# Mutating a minibinder against PncC

The target is nicotinamide-nucleotide amidohydrolase PncC from Planctomycetota, possibly a single domain of it.

Target sequence: MEIEQRNLQPATQLAELLEATKTTIVFAESCTAGLVSATLAAVPGISKWLCGSAVVYREATKVGWLGVDEEQLKRHSAVSAEVTTELAVGVLNRTPEAKLAVAVTGHLGPNAPSIQDGVIFIAVRRRDDSVQDVVSTRFQLSSVDRVDRQHEAADRVIAAAIAAMVVV

Starting binder: MRVTVTVPSTSKDDEELEVLRLNDKGDVFKATVTRTIKGGIATVILIGDGLSETTIREALHMVLPDVKEIEFEIEN

Predicted starting complex, target first:
Amino acid sequence: MEIEQRNLQPATQLAELLEATKTTIVFAESCTAGLVSATLAAVPGISKWLCGSAVVYREATKVGWLGVDEEQLKRHSAVSAEVTTELAVGVLNRTPEAKLAVAVTGHLGPNAPSIQDGVIFIAVRRRDDSVQDVVSTRFQLSSVDRVDRQHEAADRVIAAAIAAMVVV
Amino acid sequence: MRVTVTVPSTSKDDEELEVLRLNDKGDVFKATVTRTIKGGIATVILIGDGLSETTIREALHMVLPDVKEIEFEIEN
């Protein structure tokens, strides 16, 4: 098995921000399939801040593990701001020690519908009771290759986590 | 509302994304964020409604990852 080497500078930056702010983080990963947490786990000392990641690849797993509403899945599909938001809320609610949750869904293609091909959604949820909102971002991935898209998606999740930490 | 930021940046590509804020009542607020790079200068324009200053700052940091402090004003 070959372990893919990535540019770890963004993951190192995130780890430093988590340490500086004493923030624990948890992920809900669909299309990235654990790549976000694996990338972050390569940073020495991360175990203090990384709670884990729920890889919820199938709709049934999203429902069963993280409590996604089946009606939301029917109304919006799994790749949507609404479902991705529910994943972030669900994984945070099920990880009492986590202060920050980040979730990602997406169509990596190549055979996704044209308006969804290479589209991901990222949702960020904080445990802070004074901020009740969930922020979701829709990205069109610039890569075309499925593997490149998966890596680009993971990089975007790390960037979103960094952005969430910088505004604290 | 509208936010415009012009800063030096090491980023090389133009970029567009959508930011959505969903509150616990189910309301959806949407903004479009565009980044244009010319001559080492990034111009970011955010247009939308209903975003908090925190959400706007998050969105700006997502498209300006090399800029540590981003100052902006919200134009209504």

All structures and mutation effects described here are inferred from computer predictions rather than measured.

## D24V/M62F

With the starting binder as the reference, what does D24V/M62F do?

It is predicted to diminish binding sharply. The binder's helical M62 rests against target T137, F139 and A160, while its loop residue D24 only grazes target Q132. The mutant cannot be placed reliably. A rigid ring may fit poorly at 62, but neither mutation is tested alone.

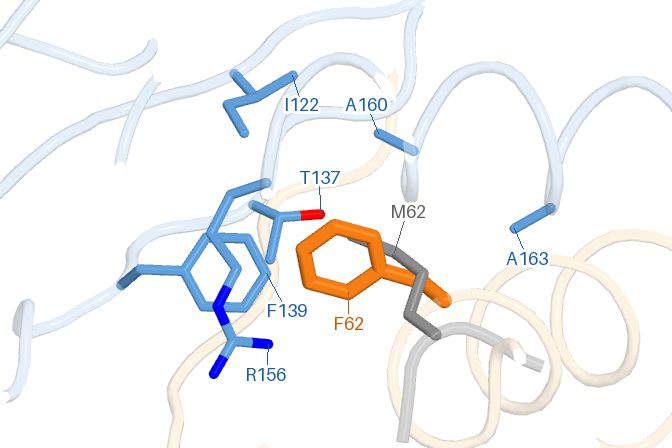
M62F near target T137, F139 and A160, with the old side chain gray, the new one orange and target residues blue. In every panel, a dashed line is a polar contact in that particular model; the text goes by what most predictions agree on, which may be fewer bonds.

## N23I/E58D

How does N23I/E58D compare?

This pair is predicted to diminish binding. Binder E58 forms a salt bridge with target R126 and lies against A163, A164 and V167; binder N23 brushes target D133. The mutant sits differently, with neither new residue in steady contact. Aspartate keeps the charge but probably lacks the reach.

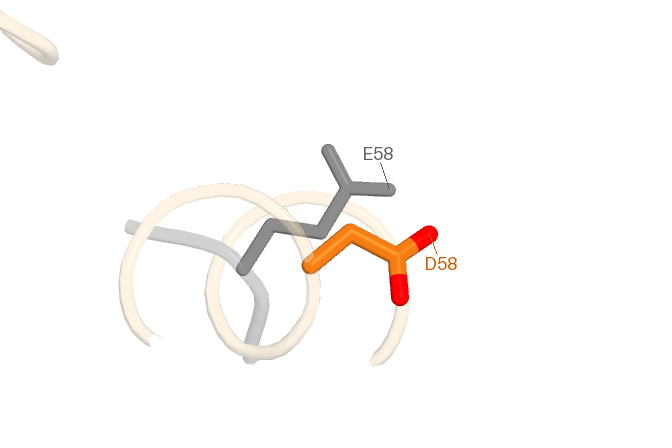
The binder's E58D mutation in close-up.

## L20F/R21P

What follows from L20F/R21P?

Predicted binding is greatly diminished, and no dependable pose emerges. In the reference strand, L20 makes a backbone hydrogen bond with target S136, and R21 pairs with target D133. Proline lacks an amide hydrogen and may distort this strand.

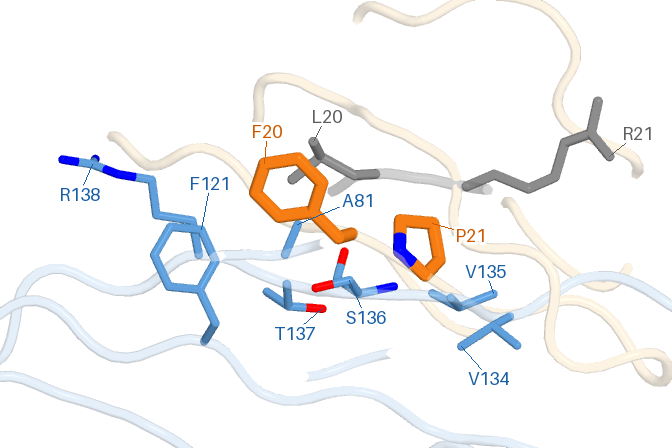
L20F/R21P beside target A81 and V134 through R138.

## E18K/R21G

Does E18K/R21G help or hurt?

It is expected to diminish binding severely. Binder E18 lies against target R138, and their backbones hydrogen-bond. The mutant's placement is uncertain, but lysine could repel that arginine, while glycine could loosen the binder strand.

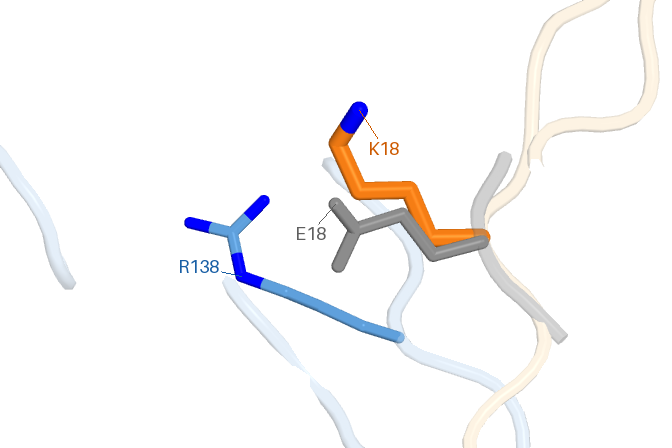
E18K beside target R138.

## V19T/L20K

What about V19T/L20K?

Modelled binding diminishes steeply. Binder V19 only skims target V135 through T137, while binder L20 leans on target S136. Lysine may be awkward there, although no trustworthy pose shows it.

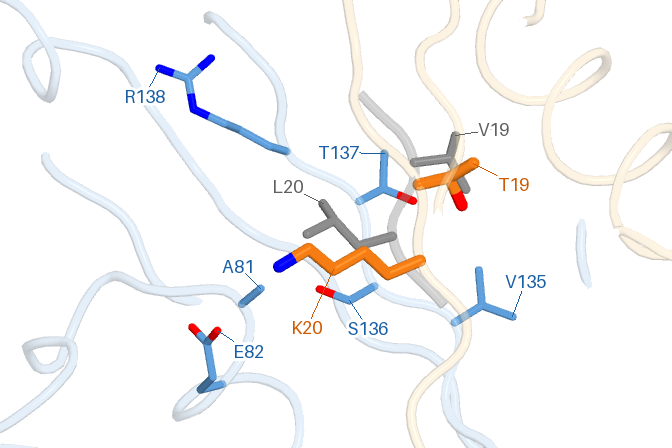
V19T/L20K near target A81, E82 and S136.

## E18Q/E58A

How does E18Q/E58A fare?

The mutations are predicted to diminish binding. Binder Q18 loses the backbone bond to target R138, and binder A58 retains only target V167. Binder L22 gains target T85 but loses its backbone bond to V134. Both strand pairing and helix packing appear to suffer.

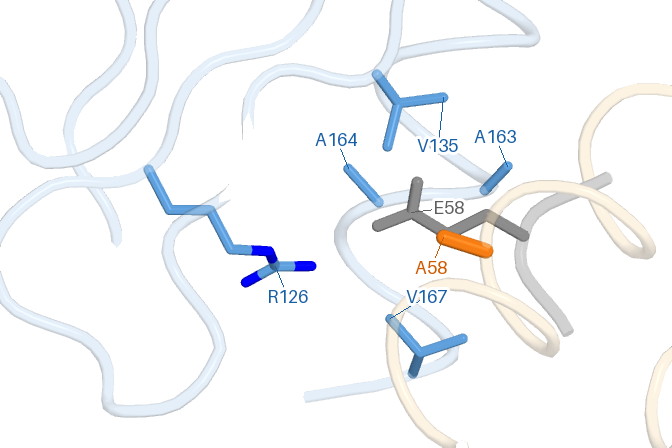
E58A facing target R126, A163, A164 and V167.

## V19N/R57F

What is the effect of V19N/R57F?

Expected binding is much diminished. The reference's R57 touches target V167 from the helix, but the mutant has no reliable pose to compare. Asparagine favors strands less than valine does, which may contribute.

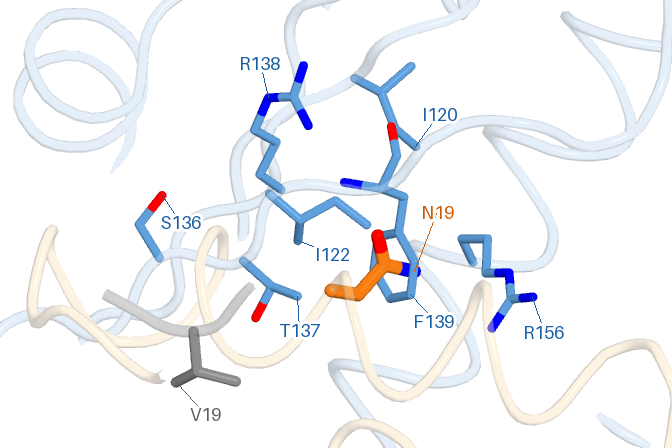
V19N near target S136 through F139.

## V19S/E58D

Where does V19S/E58D stand?

It is predicted to diminish binding heavily, leaving the pose unresolved. Aspartate again shortens a side chain that reaches target R126 and the target helix, and serine may support the binder strand less well than valine.

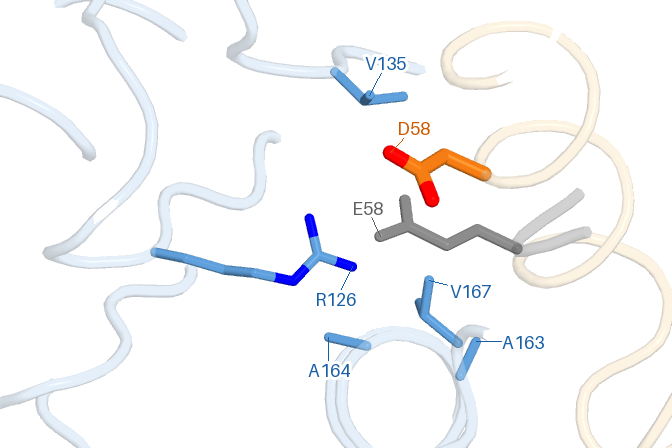
E58D facing target R126, A163, A164 and V167.

## R21Y/R57V

What happens with R21Y/R57V?

Computed binding diminishes drastically. The two binder arginines contact target D133 and V167, respectively. With no credible pose for their replacements, the contacts cannot say which change matters.

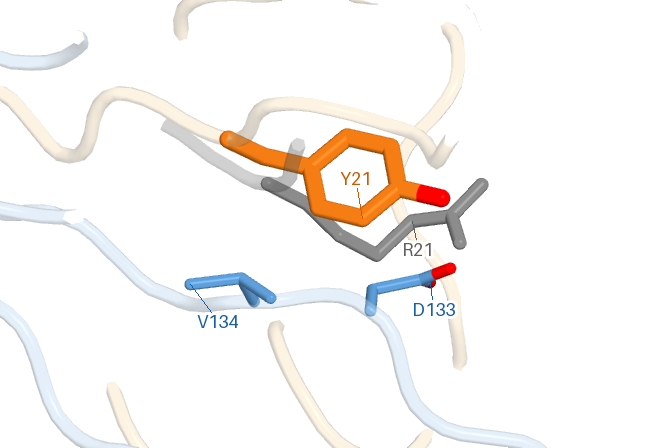
R21Y beside target D133 and V134.

## E15D/E18P

How does the binder respond to E15D/E18P?

Its predicted binding is sharply diminished, with no settled pose. Reference E15 forms a salt bridge with target R156. Proline is the likelier problem, since it could disrupt backbone pairing with target R138.

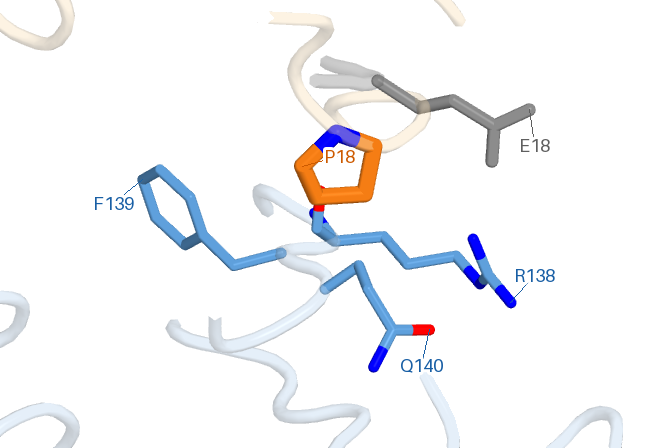
E18P near target R138, F139 and Q140.

## E15D/L22I

And what does E15D/L22I do?

It is predicted to boost binding greatly and becomes the reference. Binder D15 keeps the salt bridge to target R156. Binder I22 keeps the backbone bond to target V134 and now packs against that residue too. Branched isoleucine may steady the strand, but several contacts disappear elsewhere, so the size of the gain is not fully explained and neither mutation can take sole credit.

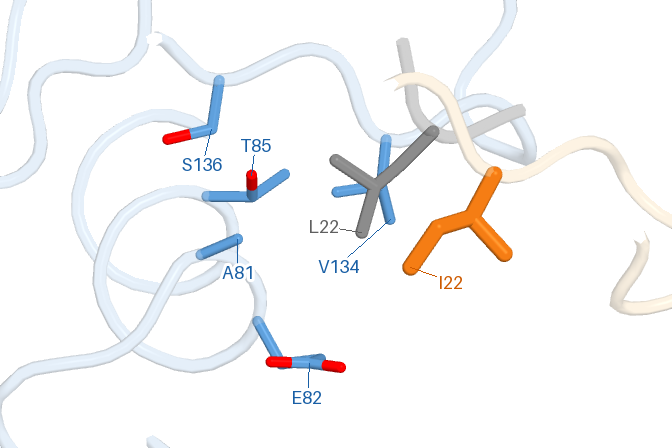
L22I among target E82, T85 and V134.

## R21K/N23L

Against this reference, how does R21K/N23L perform?

Modelled binding is severely diminished. Binder R21 pairs with target D133, and binder N23 lightly touches target Q132 and D133. Lysine preserves the charge, and without a reliable pose the cause stays unclear.

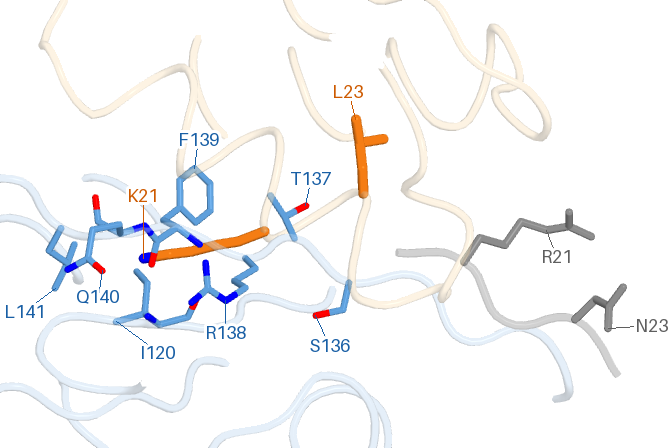
R21K/N23L with target I120 and S136 through L141.

## L20T/E58Y

What comes of L20T/E58Y?

The pair is predicted to boost binding, and both mutations carry forward. Binder T20 preserves the backbone bond to target S136. Binder Y58 gives up the salt bridge to target R126 and spreads over V124, V135, A160, A163 and A164. An aromatic ring plausibly covers this nonpolar patch between target strands and helix better than glutamate, though threonine may also contribute.

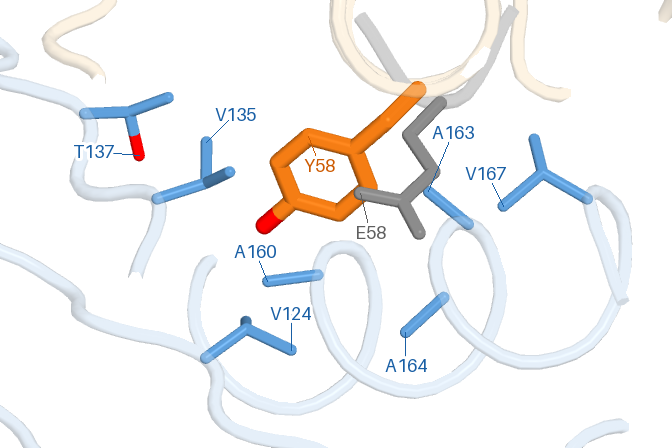
E58Y with target V124, V135, A160, A163 and A164.

## R21Q/M62I

Does R21Q/M62I change anything?

Predicted binding gets a boost, making this mutant the reference. Binder Q21 still touches target D133 without a salt bridge, so that charge pair appears dispensable. Binder I62 meets target F139, A160 and A163, as methionine does, and binder T20 gains target A81. The less flexible isoleucine may fit more snugly, but its effect is not isolated.

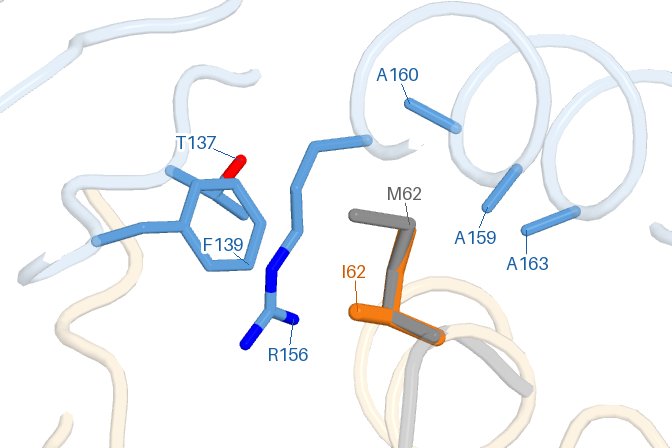
M62I facing target F139, A160 and A163.

## E18F/V19Q

What results from E18F/V19Q?

It is expected to diminish binding strongly. The pose shifts: binder F18 meets target R156 instead of R138, and binder Q19 skims target R138 through Q140. Binder N23 now hydrogen-bonds to the target S136 backbone, while binder D15 loses its salt bridge. The strand seems to slip out of register.

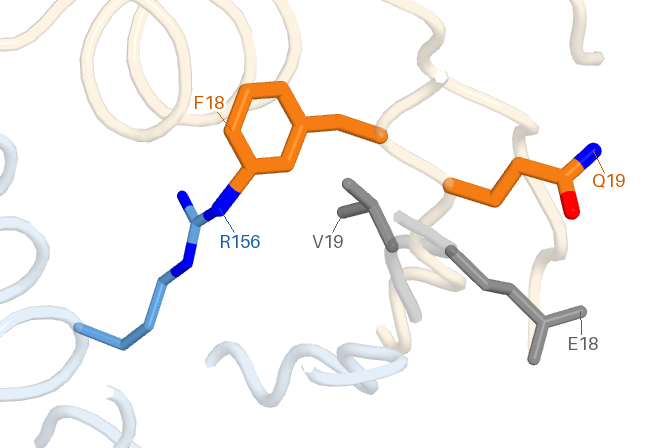
E18F/V19Q with target R156.

## D15L/I62L

How does D15L/I62L measure up?

Predicted binding is about the same, and the reference stays. Binder L15 trades the salt bridge with target R156 for contact with F139, while binder L62 adds target T137. New nonpolar packing may offset the lost charge pair.

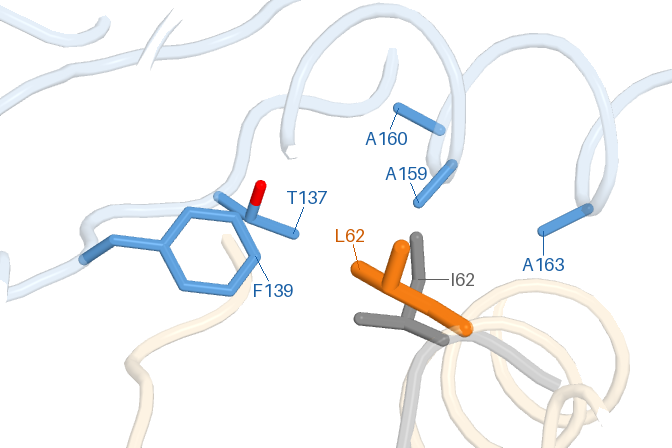
I62L near target T137, F139, A160 and A163.

## L17I/I62L

What if the mutations are L17I/I62L?

Computed binding hardly moves, so neither is kept. Both binder residues retain their partners, including target F139, and add target T137. This patch apparently accepts either leucine or isoleucine.

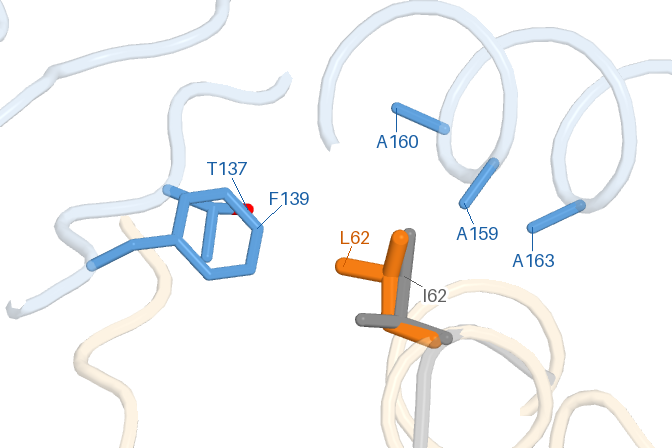
I62L with target T137, F139, A159, A160 and A163.

## I22L/S52R

What does I22L/S52R bring?

It leaves expected binding essentially unchanged, and the reference stands. Binder L22 keeps its contact with target T85 and backbone bond to V134. In a binder loop, R52 turns a glancing contact with target D133 into a salt bridge, perhaps too exposed to matter much.

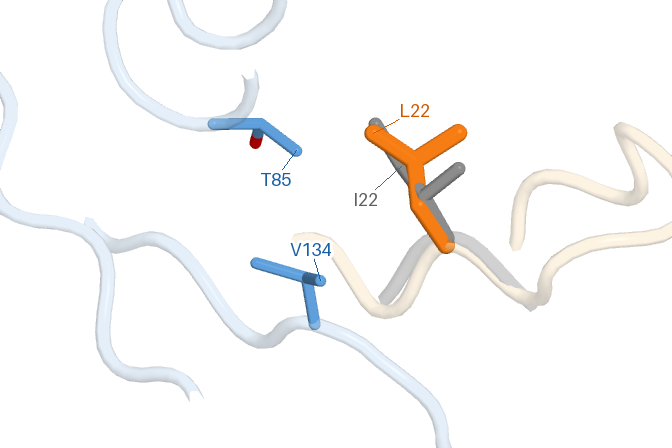
I22L beside target T85 and V134.

## What PncC wants from a binder

The best design carries E15D/L20T/R21Q/L22I/E58Y/M62I, which together are predicted to boost binding greatly over the start.

Final binder: MRVTVTVPSTSKDDDELEVTQINDKGDVFKATVTRTIKGGIATVILIGDGLSETTIRYALHIVLPDVKEIEFEIEN

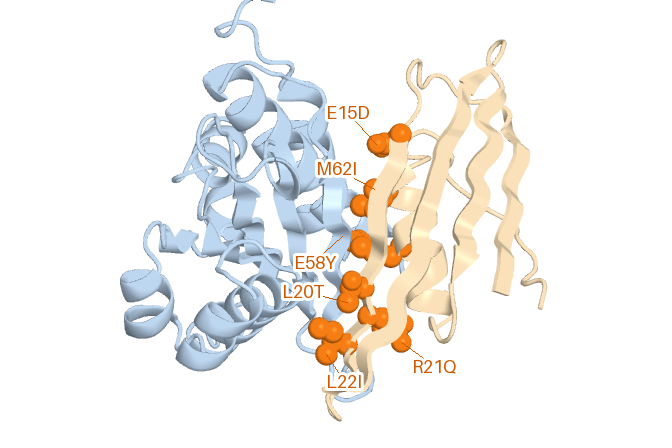
The final complex, with the target pale blue, the binder pale orange and mutated side chains as orange spheres.

The predictions favor a binder strand whose positions 18, 20 and 22 pair through the backbone with target R138, S136 and V134. Glutamate suits 18, threonine 20, and isoleucine or leucine 22. Valine is worth keeping at 19: every mutant replacing it has much weaker predicted binding, though each carries a second mutation.

On the binder helix, they favor tyrosine at 58 over the target's valine and alanine patch. Aliphatic side chains suit binder positions 62 and 17, both against target F139. Salt bridges from binder positions 15, 21 and 58 appear replaceable.

With the caution that all mutations come in pairs, the predictions argue against proline or glycine in the binder strand, short side chains at 58 and phenylalanine at 62.